The target is a DUF4314 domain-containing protein: MTSTIPRYPTGTLVKLFPDGVVTGIVENVVANDPPQYWVKWDDGNYSCHAQRDLKRVGTLYGKLD

The starting antibody Fv, with each chain numbered sequentially: VH: QVQLVQSGAEVKKPGSSVKVSCKASGGTLRNSIVSWVRQAPGQGLEWMGWIKIDTGTTNYAQKFQGRVIITADESSNTAYMELNSLKSEDTAVYYCAKDPSVYSSGYRGSSHFNFDIWGQGTMVTVSS VL: DIVLTQTPLSLPVSLGDQASISCRSSQSLLYSNGNNDLHWYLQKPGQSPKLLIYKVSNRHSGVPDRFSGSGSGTDFTLKISRVEAEDLGVYFCSQLSPGPSVTFGAGTKLELK

All structures and binding effects described here are computed predictions; none are measured.

## Variant 1: heavy I33Y + heavy S110V + light Y31D

In the starting design, heavy I33 rests against target W38, heavy S110 hydrogen-bonds to target N45 and the Y46 backbone, and light Y31 lies against target K40 and Y46. Set against that design, the variant's predicted affinity comes out far ahead, and all three mutations are carried forward.

Heavy Y33 keeps target W38 and reaches C48, hydrogen-bonding to its backbone. Heavy V110 gives up the serine's hydrogen bonds but still touches target N45, while light D31 forms a salt bridge with target K40. The new hydrogen bond and charge pair plausibly explain the gain, though no mutation is tested alone.

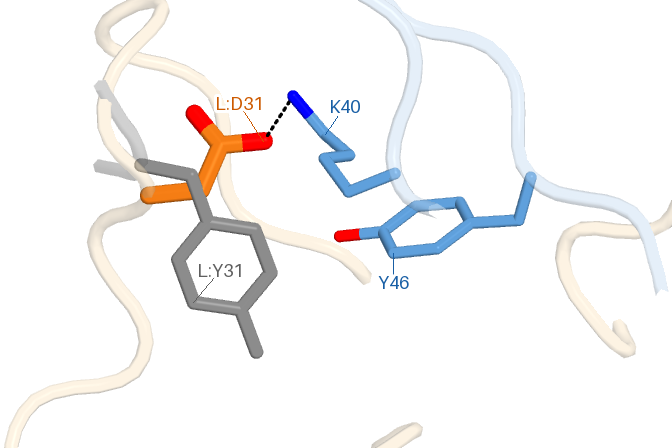
Light Y31D, with the old side chain in gray, the new one in orange, and target K40 and Y46 in blue. Here and below, any dashes link polar atoms that lie close in one sampled model; the text follows the consensus of the predictions, so the two can differ.

## Variant 2: heavy S105R + heavy H112N + light S32R

Heavy S105 has no stable target contact, heavy H112 leans on target Y46, and light S32 grazes target K40. Carrying these mutations, the binder is predicted to bind worse than the best design so far.

Light R32 gains a salt bridge to target D42, but heavy R105 finds no partner and heavy N112 only brushes the target. Losing the histidine ring against target Y46 may outweigh the new charge pair.

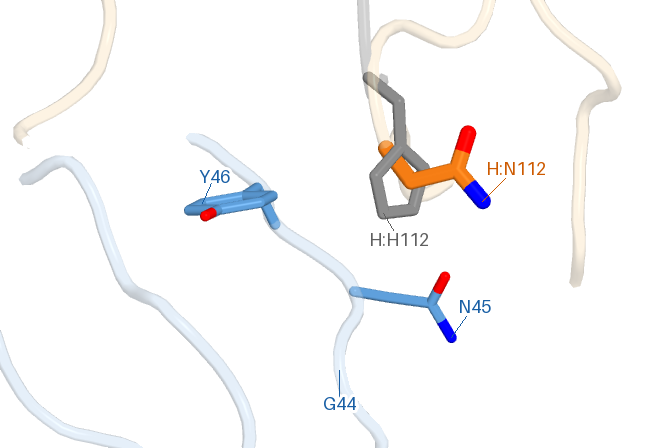
Heavy H112N beside target G44, N45 and Y46.

## Variant 3: heavy K52L + heavy S105R

Neither heavy K52 nor heavy S105 holds a steady contact in the best design so far. After these mutations, the binder is expected to bind much more loosely.

Heavy L52 skims target C48, and heavy R105 skims target L16, V22 and D43. These faint contacts do not explain so large a drop.

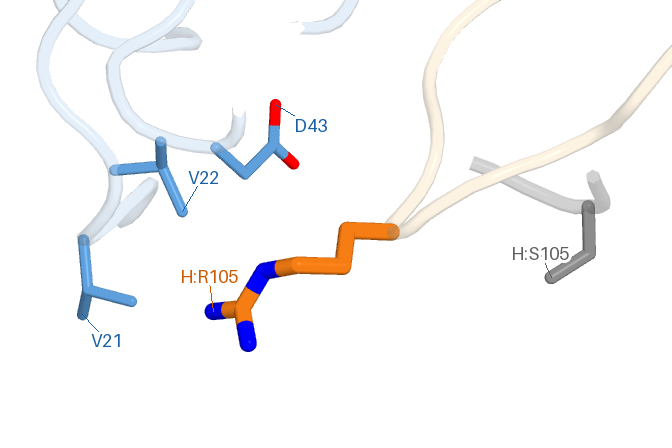
Heavy S105R near target V21, V22 and D43, with the old binder laid onto the new pose.

## Variant 4: heavy G106S + light G99S

Heavy G106 lightly touches target L16 and H49, while the backbone of light G99 hydrogen-bonds to target N28. Predicted binding after the two mutations is sharply reduced.

Light S99 keeps that bond and heavy S106 still grazes target L16, so the contacts reveal little. Glycine allows backbone angles that other residues resist, and either loop may need that freedom.

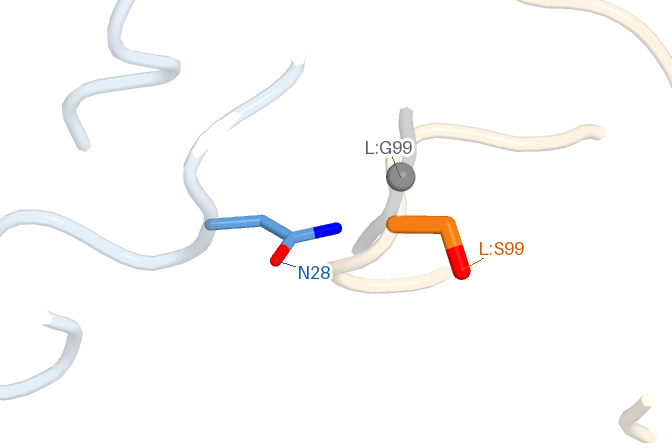
Light G99S beside target N28.

## Variant 5: heavy S111M + light G99Q

Heavy S111 pairs backbone to backbone with target Y46, and light G99 uses its backbone to bond to target N28. Compared with the best design so far, the variant's computed binding proves far inferior.

The complex cannot be modelled reliably, so the new contacts are unknown. Where the binder's backbone approaches the target this closely, long side chains may not fit.

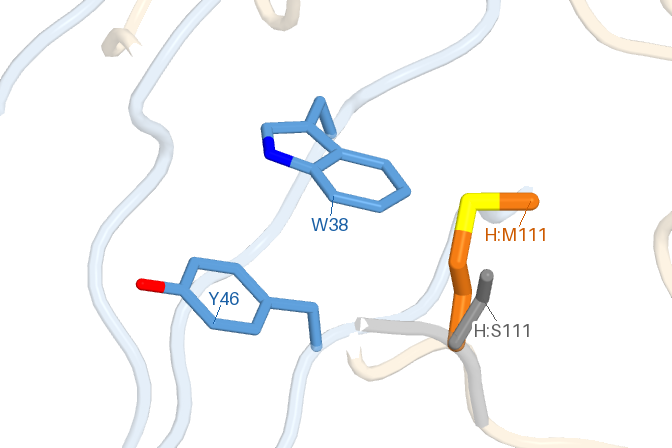
Heavy S111M with target W38 and Y46.

## Variant 6: heavy N59G + light S32R

Heavy N59 just reaches target V30, and light S32 just reaches target K40. Should the binder carry both mutations, its affinity is predicted to rise. This variant becomes the best design so far.

Heavy G59 makes no lasting contact, and light R32 only brushes target I25 and L60, without the salt bridge of variant 2. Elsewhere, heavy T57 settles against target C48 and light D37 against target Y46. The benefit may therefore be an indirect improvement in fit, which cannot be assigned to either mutation.

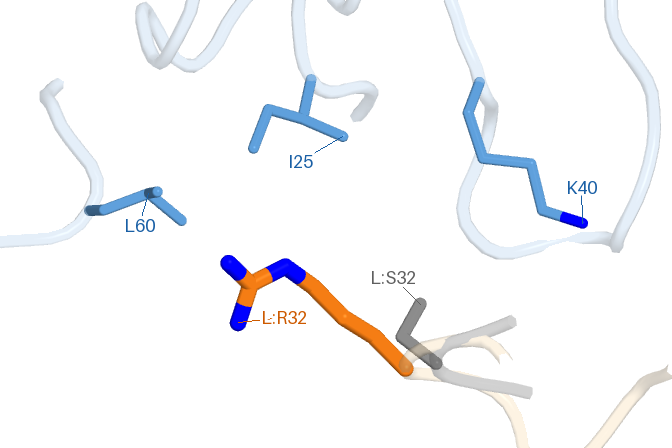
Light S32R with target I25, K40 and L60.

## Variant 7: heavy N114A + light G99S

Heavy N114 has no steady partner on the target, while light G99 makes its backbone bond to target N28. The variant's predicted affinity comes out far behind the best design so far.

Heavy A114 also lacks a partner, and light S99 keeps the bond. The light chain gains polar contacts, but heavy Y107 and H112 lose their packing against target D43 and Y46, respectively. Light G99S recurs from variant 4, which casts suspicion on it without isolating it.

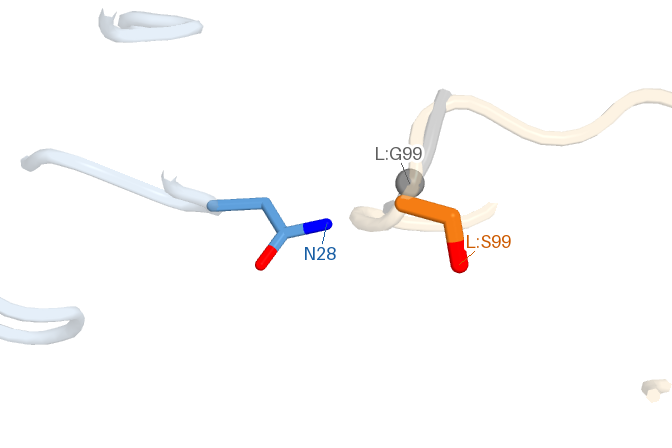
Light G99S next to target N28.

## Variant 8: heavy Y33I + heavy T57V + heavy H112N

All three original residues both pack and hydrogen-bond: heavy Y33 at target W38 and C48, heavy T57 at target Q36 and C48, and heavy H112 at target N45 and Y46. With these mutations, the binder is predicted to bind worse than the best design so far.

Heavy I33 and V57 lack hydroxyls, and both lose their hydrogen bonds and their contact with target C48. Heavy N112 bonds to target N45 and the Y46 backbone but no longer packs there. Any of these losses could contribute.

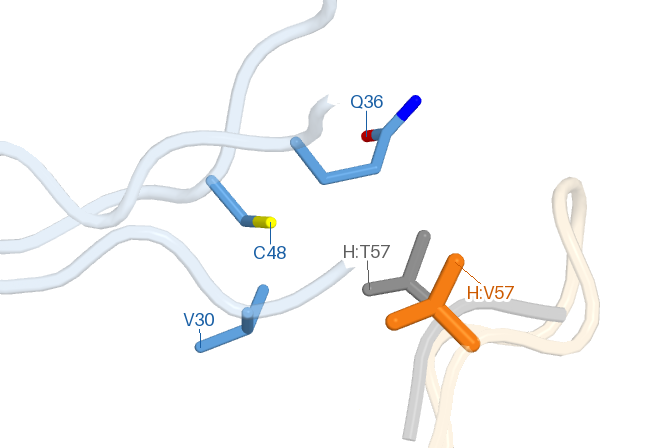
Heavy T57V among target V30, Q36 and C48.

## Variant 9: heavy F113A + light D37M

Heavy F113 sits against target W38, and light D37 touches and hydrogen-bonds to target Y46. After these mutations, the binder is expected to bind more loosely.

Heavy A113 no longer reaches the target, and light M37 keeps the packing without the hydrogen bond. Light D31 picks up a bond to target Y46, but light L96 loses its contact there. The grip on both target aromatics probably suffers.

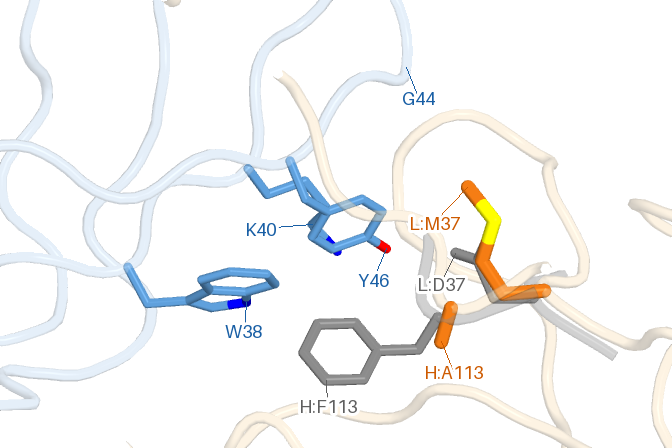
Light D37M + heavy F113A with target W38, K40, G44 and Y46.

## Variant 10: light D37P + light L96P + light P98F

Light D37 and L96 both contact target Y46, and light P98 rests on target E27. Modelled binding after these mutations is greatly reduced.

Light P37 and F98 keep only glancing contacts, and light P96 has none that persists. Proline removes a backbone hydrogen-bond donor and restricts the chain, so the new prolines may also distort the loops that hold target Y46.

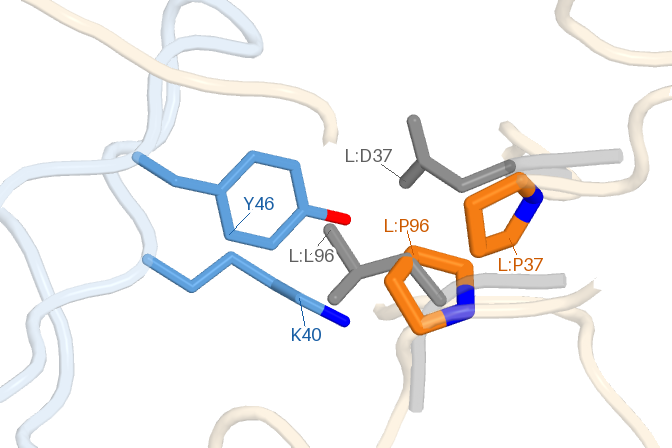
Light D37P + light L96P with target K40 and Y46.

## Variant 11: heavy S32Y + heavy Y33I + heavy I53V

Heavy S32 and I53 make no regular target contact, whereas heavy Y33 spans target W38 and C48. Against the best design so far, the variant's predicted binding is markedly inferior.

Heavy Y32 and V53 add no contacts, and heavy I33 retains only target W38. As in variant 8, heavy positions 33 and 57 both let go of target C48, which suggests that the tyrosine's reach matters. The other mutations might disturb loop shape.

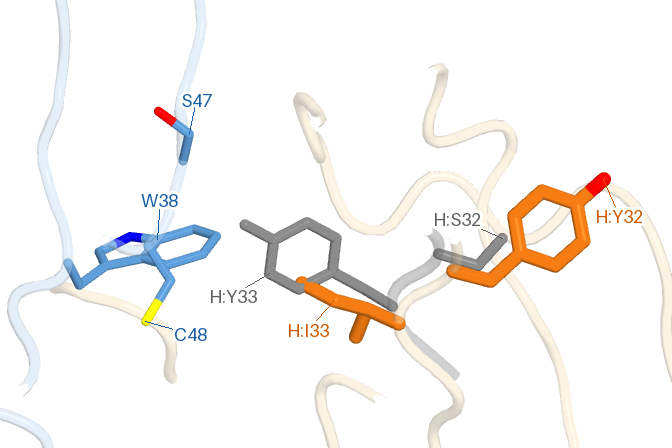
Heavy Y33I + heavy S32Y near target W38, S47 and C48.

## Variant 12: heavy T57V + light R32D + light G99D

Heavy T57 bonds to target Q36 and touches C48, light R32 grazes target I25 and L60, and light G99 bonds to target N28. If the binder carries these mutations, its affinity is predicted to fall steeply.

Heavy V57 keeps only its packing against target Q36, light D32 brushes target K40, and light D99 preserves the backbone bond. Possible costs include the lost hydroxyl, the lost glycine, and negative charge near target E27.

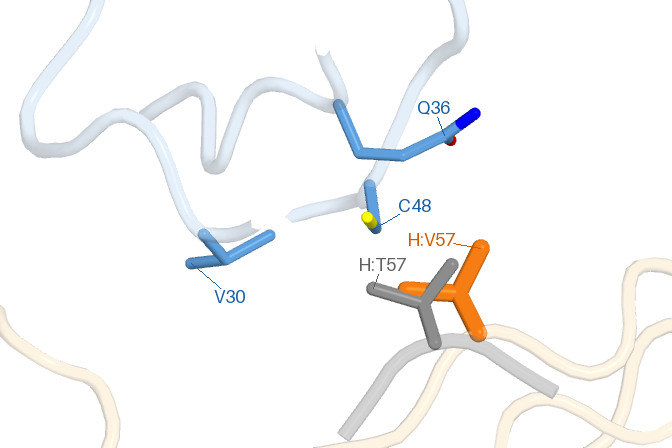
Heavy T57V with target V30, Q36 and C48.

## Variant 13: heavy Y33H + heavy Y107R

Heavy Y33 engages target W38 and C48. Heavy Y107 nestles against target L16, W41 and D43, hydrogen-bonding to the last. The variant's computed affinity comes out far behind the best design so far.

No trustworthy pose emerges. Arginine might seem suited to target D43, but it is probably a poor substitute for an aromatic ring beside target L16 and W41. Histidine may also be too short to replace heavy Y33.

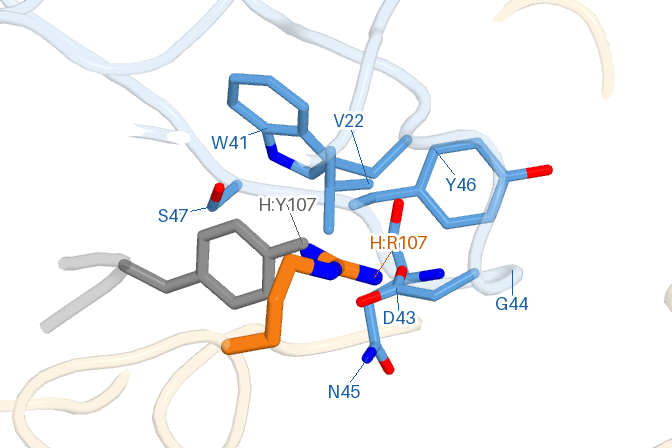
Heavy Y107R near target V22, W41 and D43, with the variant laid onto the earlier design's pose.

## Variant 14: heavy G109L + heavy F113Y + light R32P

Heavy G109 skims target Y46 and S47, heavy F113 presses on target W38, and light R32 skims target I25 and L60. Carrying these mutations, the binder is predicted to bind far worse than the best design so far.

Its placement is too uncertain to read contacts from. Extra bulk in CDR-H3 or a proline constraint in CDR-L1 could be responsible.

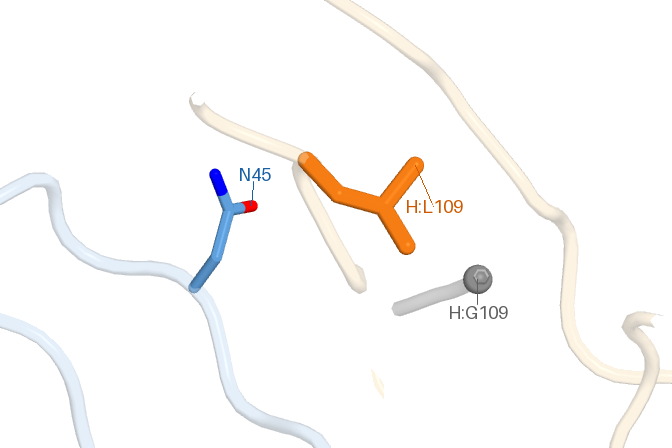
Heavy G109L beside target N45, with the variant laid onto the earlier design's pose.

## Variant 15: heavy G106R + heavy G109V

Both glycines make only faint contact, heavy G106 with target L16 and H49, and heavy G109 with target Y46 and S47. After these mutations, binding is expected to be looser.

Neither larger side chain gains a firm contact. Meanwhile, heavy V110 loses target N45, and heavy T57 loses target C48 and the bond to Q36. The added bulk may shift how the binder sits.

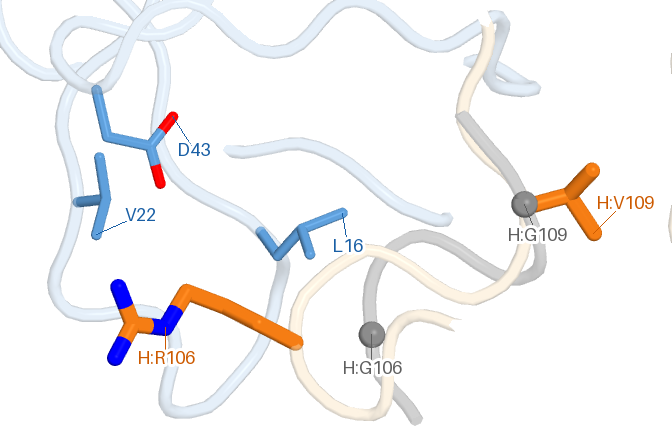
Heavy G106R + heavy G109V with target L16, V22 and D43.

## Variant 16: heavy Y33F + heavy G109N + light P100F

Heavy Y33 and light P100 both lie against target W38, with the tyrosine also bonding to the target C48 backbone. Heavy G109 grazes target Y46 and S47. Predicted binding after these mutations is strongly reduced.

There is no dependable pose to inspect. Heavy F33 lacks a hydrogen-bonding hydroxyl, but replacing a loop glycine or proline could matter just as much.

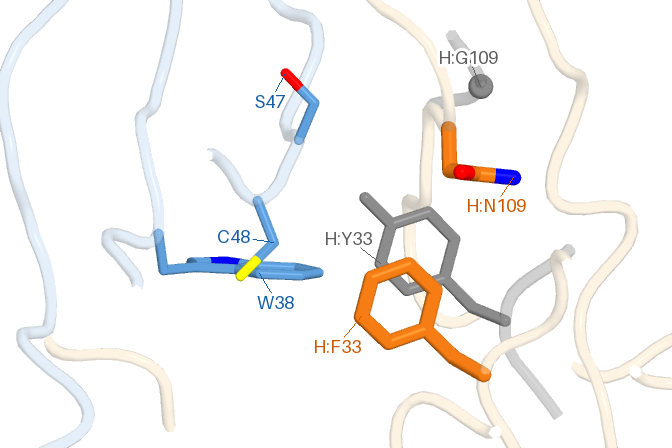
Heavy Y33F + heavy G109N with target W38, S47 and C48.

## Variant 17: heavy T57D + light R32H

Heavy T57 contacts target Q36 and C48, while light R32 just reaches target I25 and L60. Set against the best design so far, the variant's modelled binding is far inferior.

The pose is again uncertain. One possibility is that a charged aspartate is costly to strip of water where threonine sits against the target.

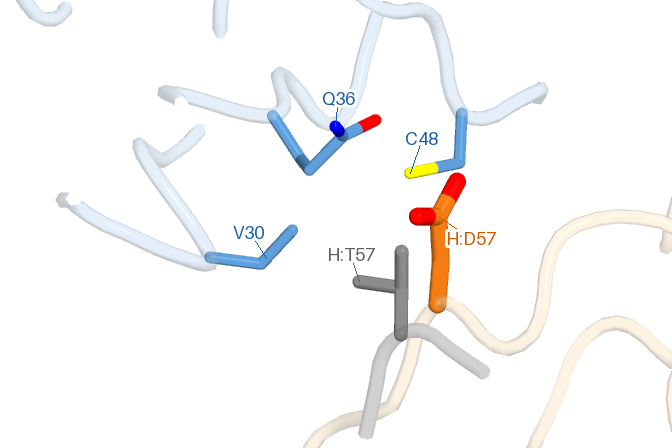
Heavy T57D near target V30, Q36 and C48.

## The final design

The best design overall is variant 6, which carries heavy I33Y + heavy N59G + heavy S110V + light Y31D + light S32R. It is predicted to bind far better than the start, and its interface is modelled with moderate confidence.

Final sequence: VH: QVQLVQSGAEVKKPGSSVKVSCKASGGTLRNSYVSWVRQAPGQGLEWMGWIKIDTGTTGYAQKFQGRVIITADESSNTAYMELNSLKSEDTAVYYCAKDPSVYSSGYRGVSHFNFDIWGQGTMVTVSS VL: DIVLTQTPLSLPVSLGDQASISCRSSQSLLDRNGNNDLHWYLQKPGQSPKLLIYKVSNRHSGVPDRFSGSGSGTDFTLKISRVEAEDLGVYFCSQLSPGPSVTFGAGTKLELK

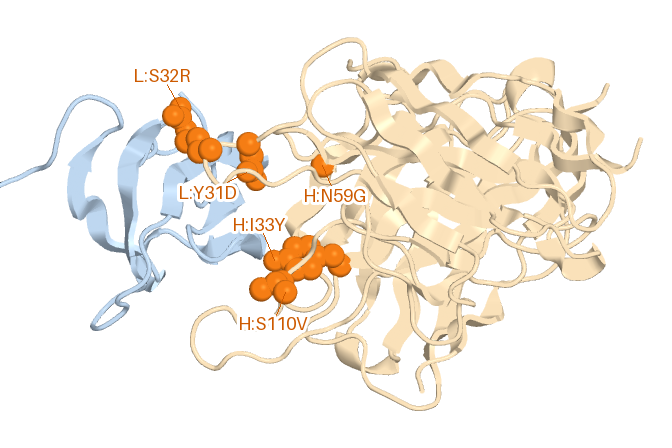
The final complex, with the target in pale blue, the binder in pale orange, and side chains that differ from the start as orange spheres.

## What this target wants

The predictions favor a binder that surrounds target W38 and Y46. Target W38 takes rings, supplied by heavy Y33, heavy F113 and light P100. Target Y46 takes a mix of packing and hydrogen bonds, from heavy H112, light L96, light D37 and the backbone of the small heavy S111.

Around this core, they favor side chains that both pack and offer a hydroxyl: tyrosine at heavy 33 for target C48, threonine at heavy 57 for target Q36, and tyrosine at heavy 107 for target L16, W41 and D43. Nonpolar heavy W50 and V110 add packing. Complementary charges pair light D31 with target K40 and heavy R108 with target D53. Heavy G59 and light R32 are favored together, apparently indirectly.

The predictions disfavor replacing the glycines at heavy 106, heavy 109 and light 99, removing interface rings, putting valine or aspartate at heavy 57, and adding prolines to the light-chain loops. Because every variant combines mutations, these position-by-position preferences remain inferences.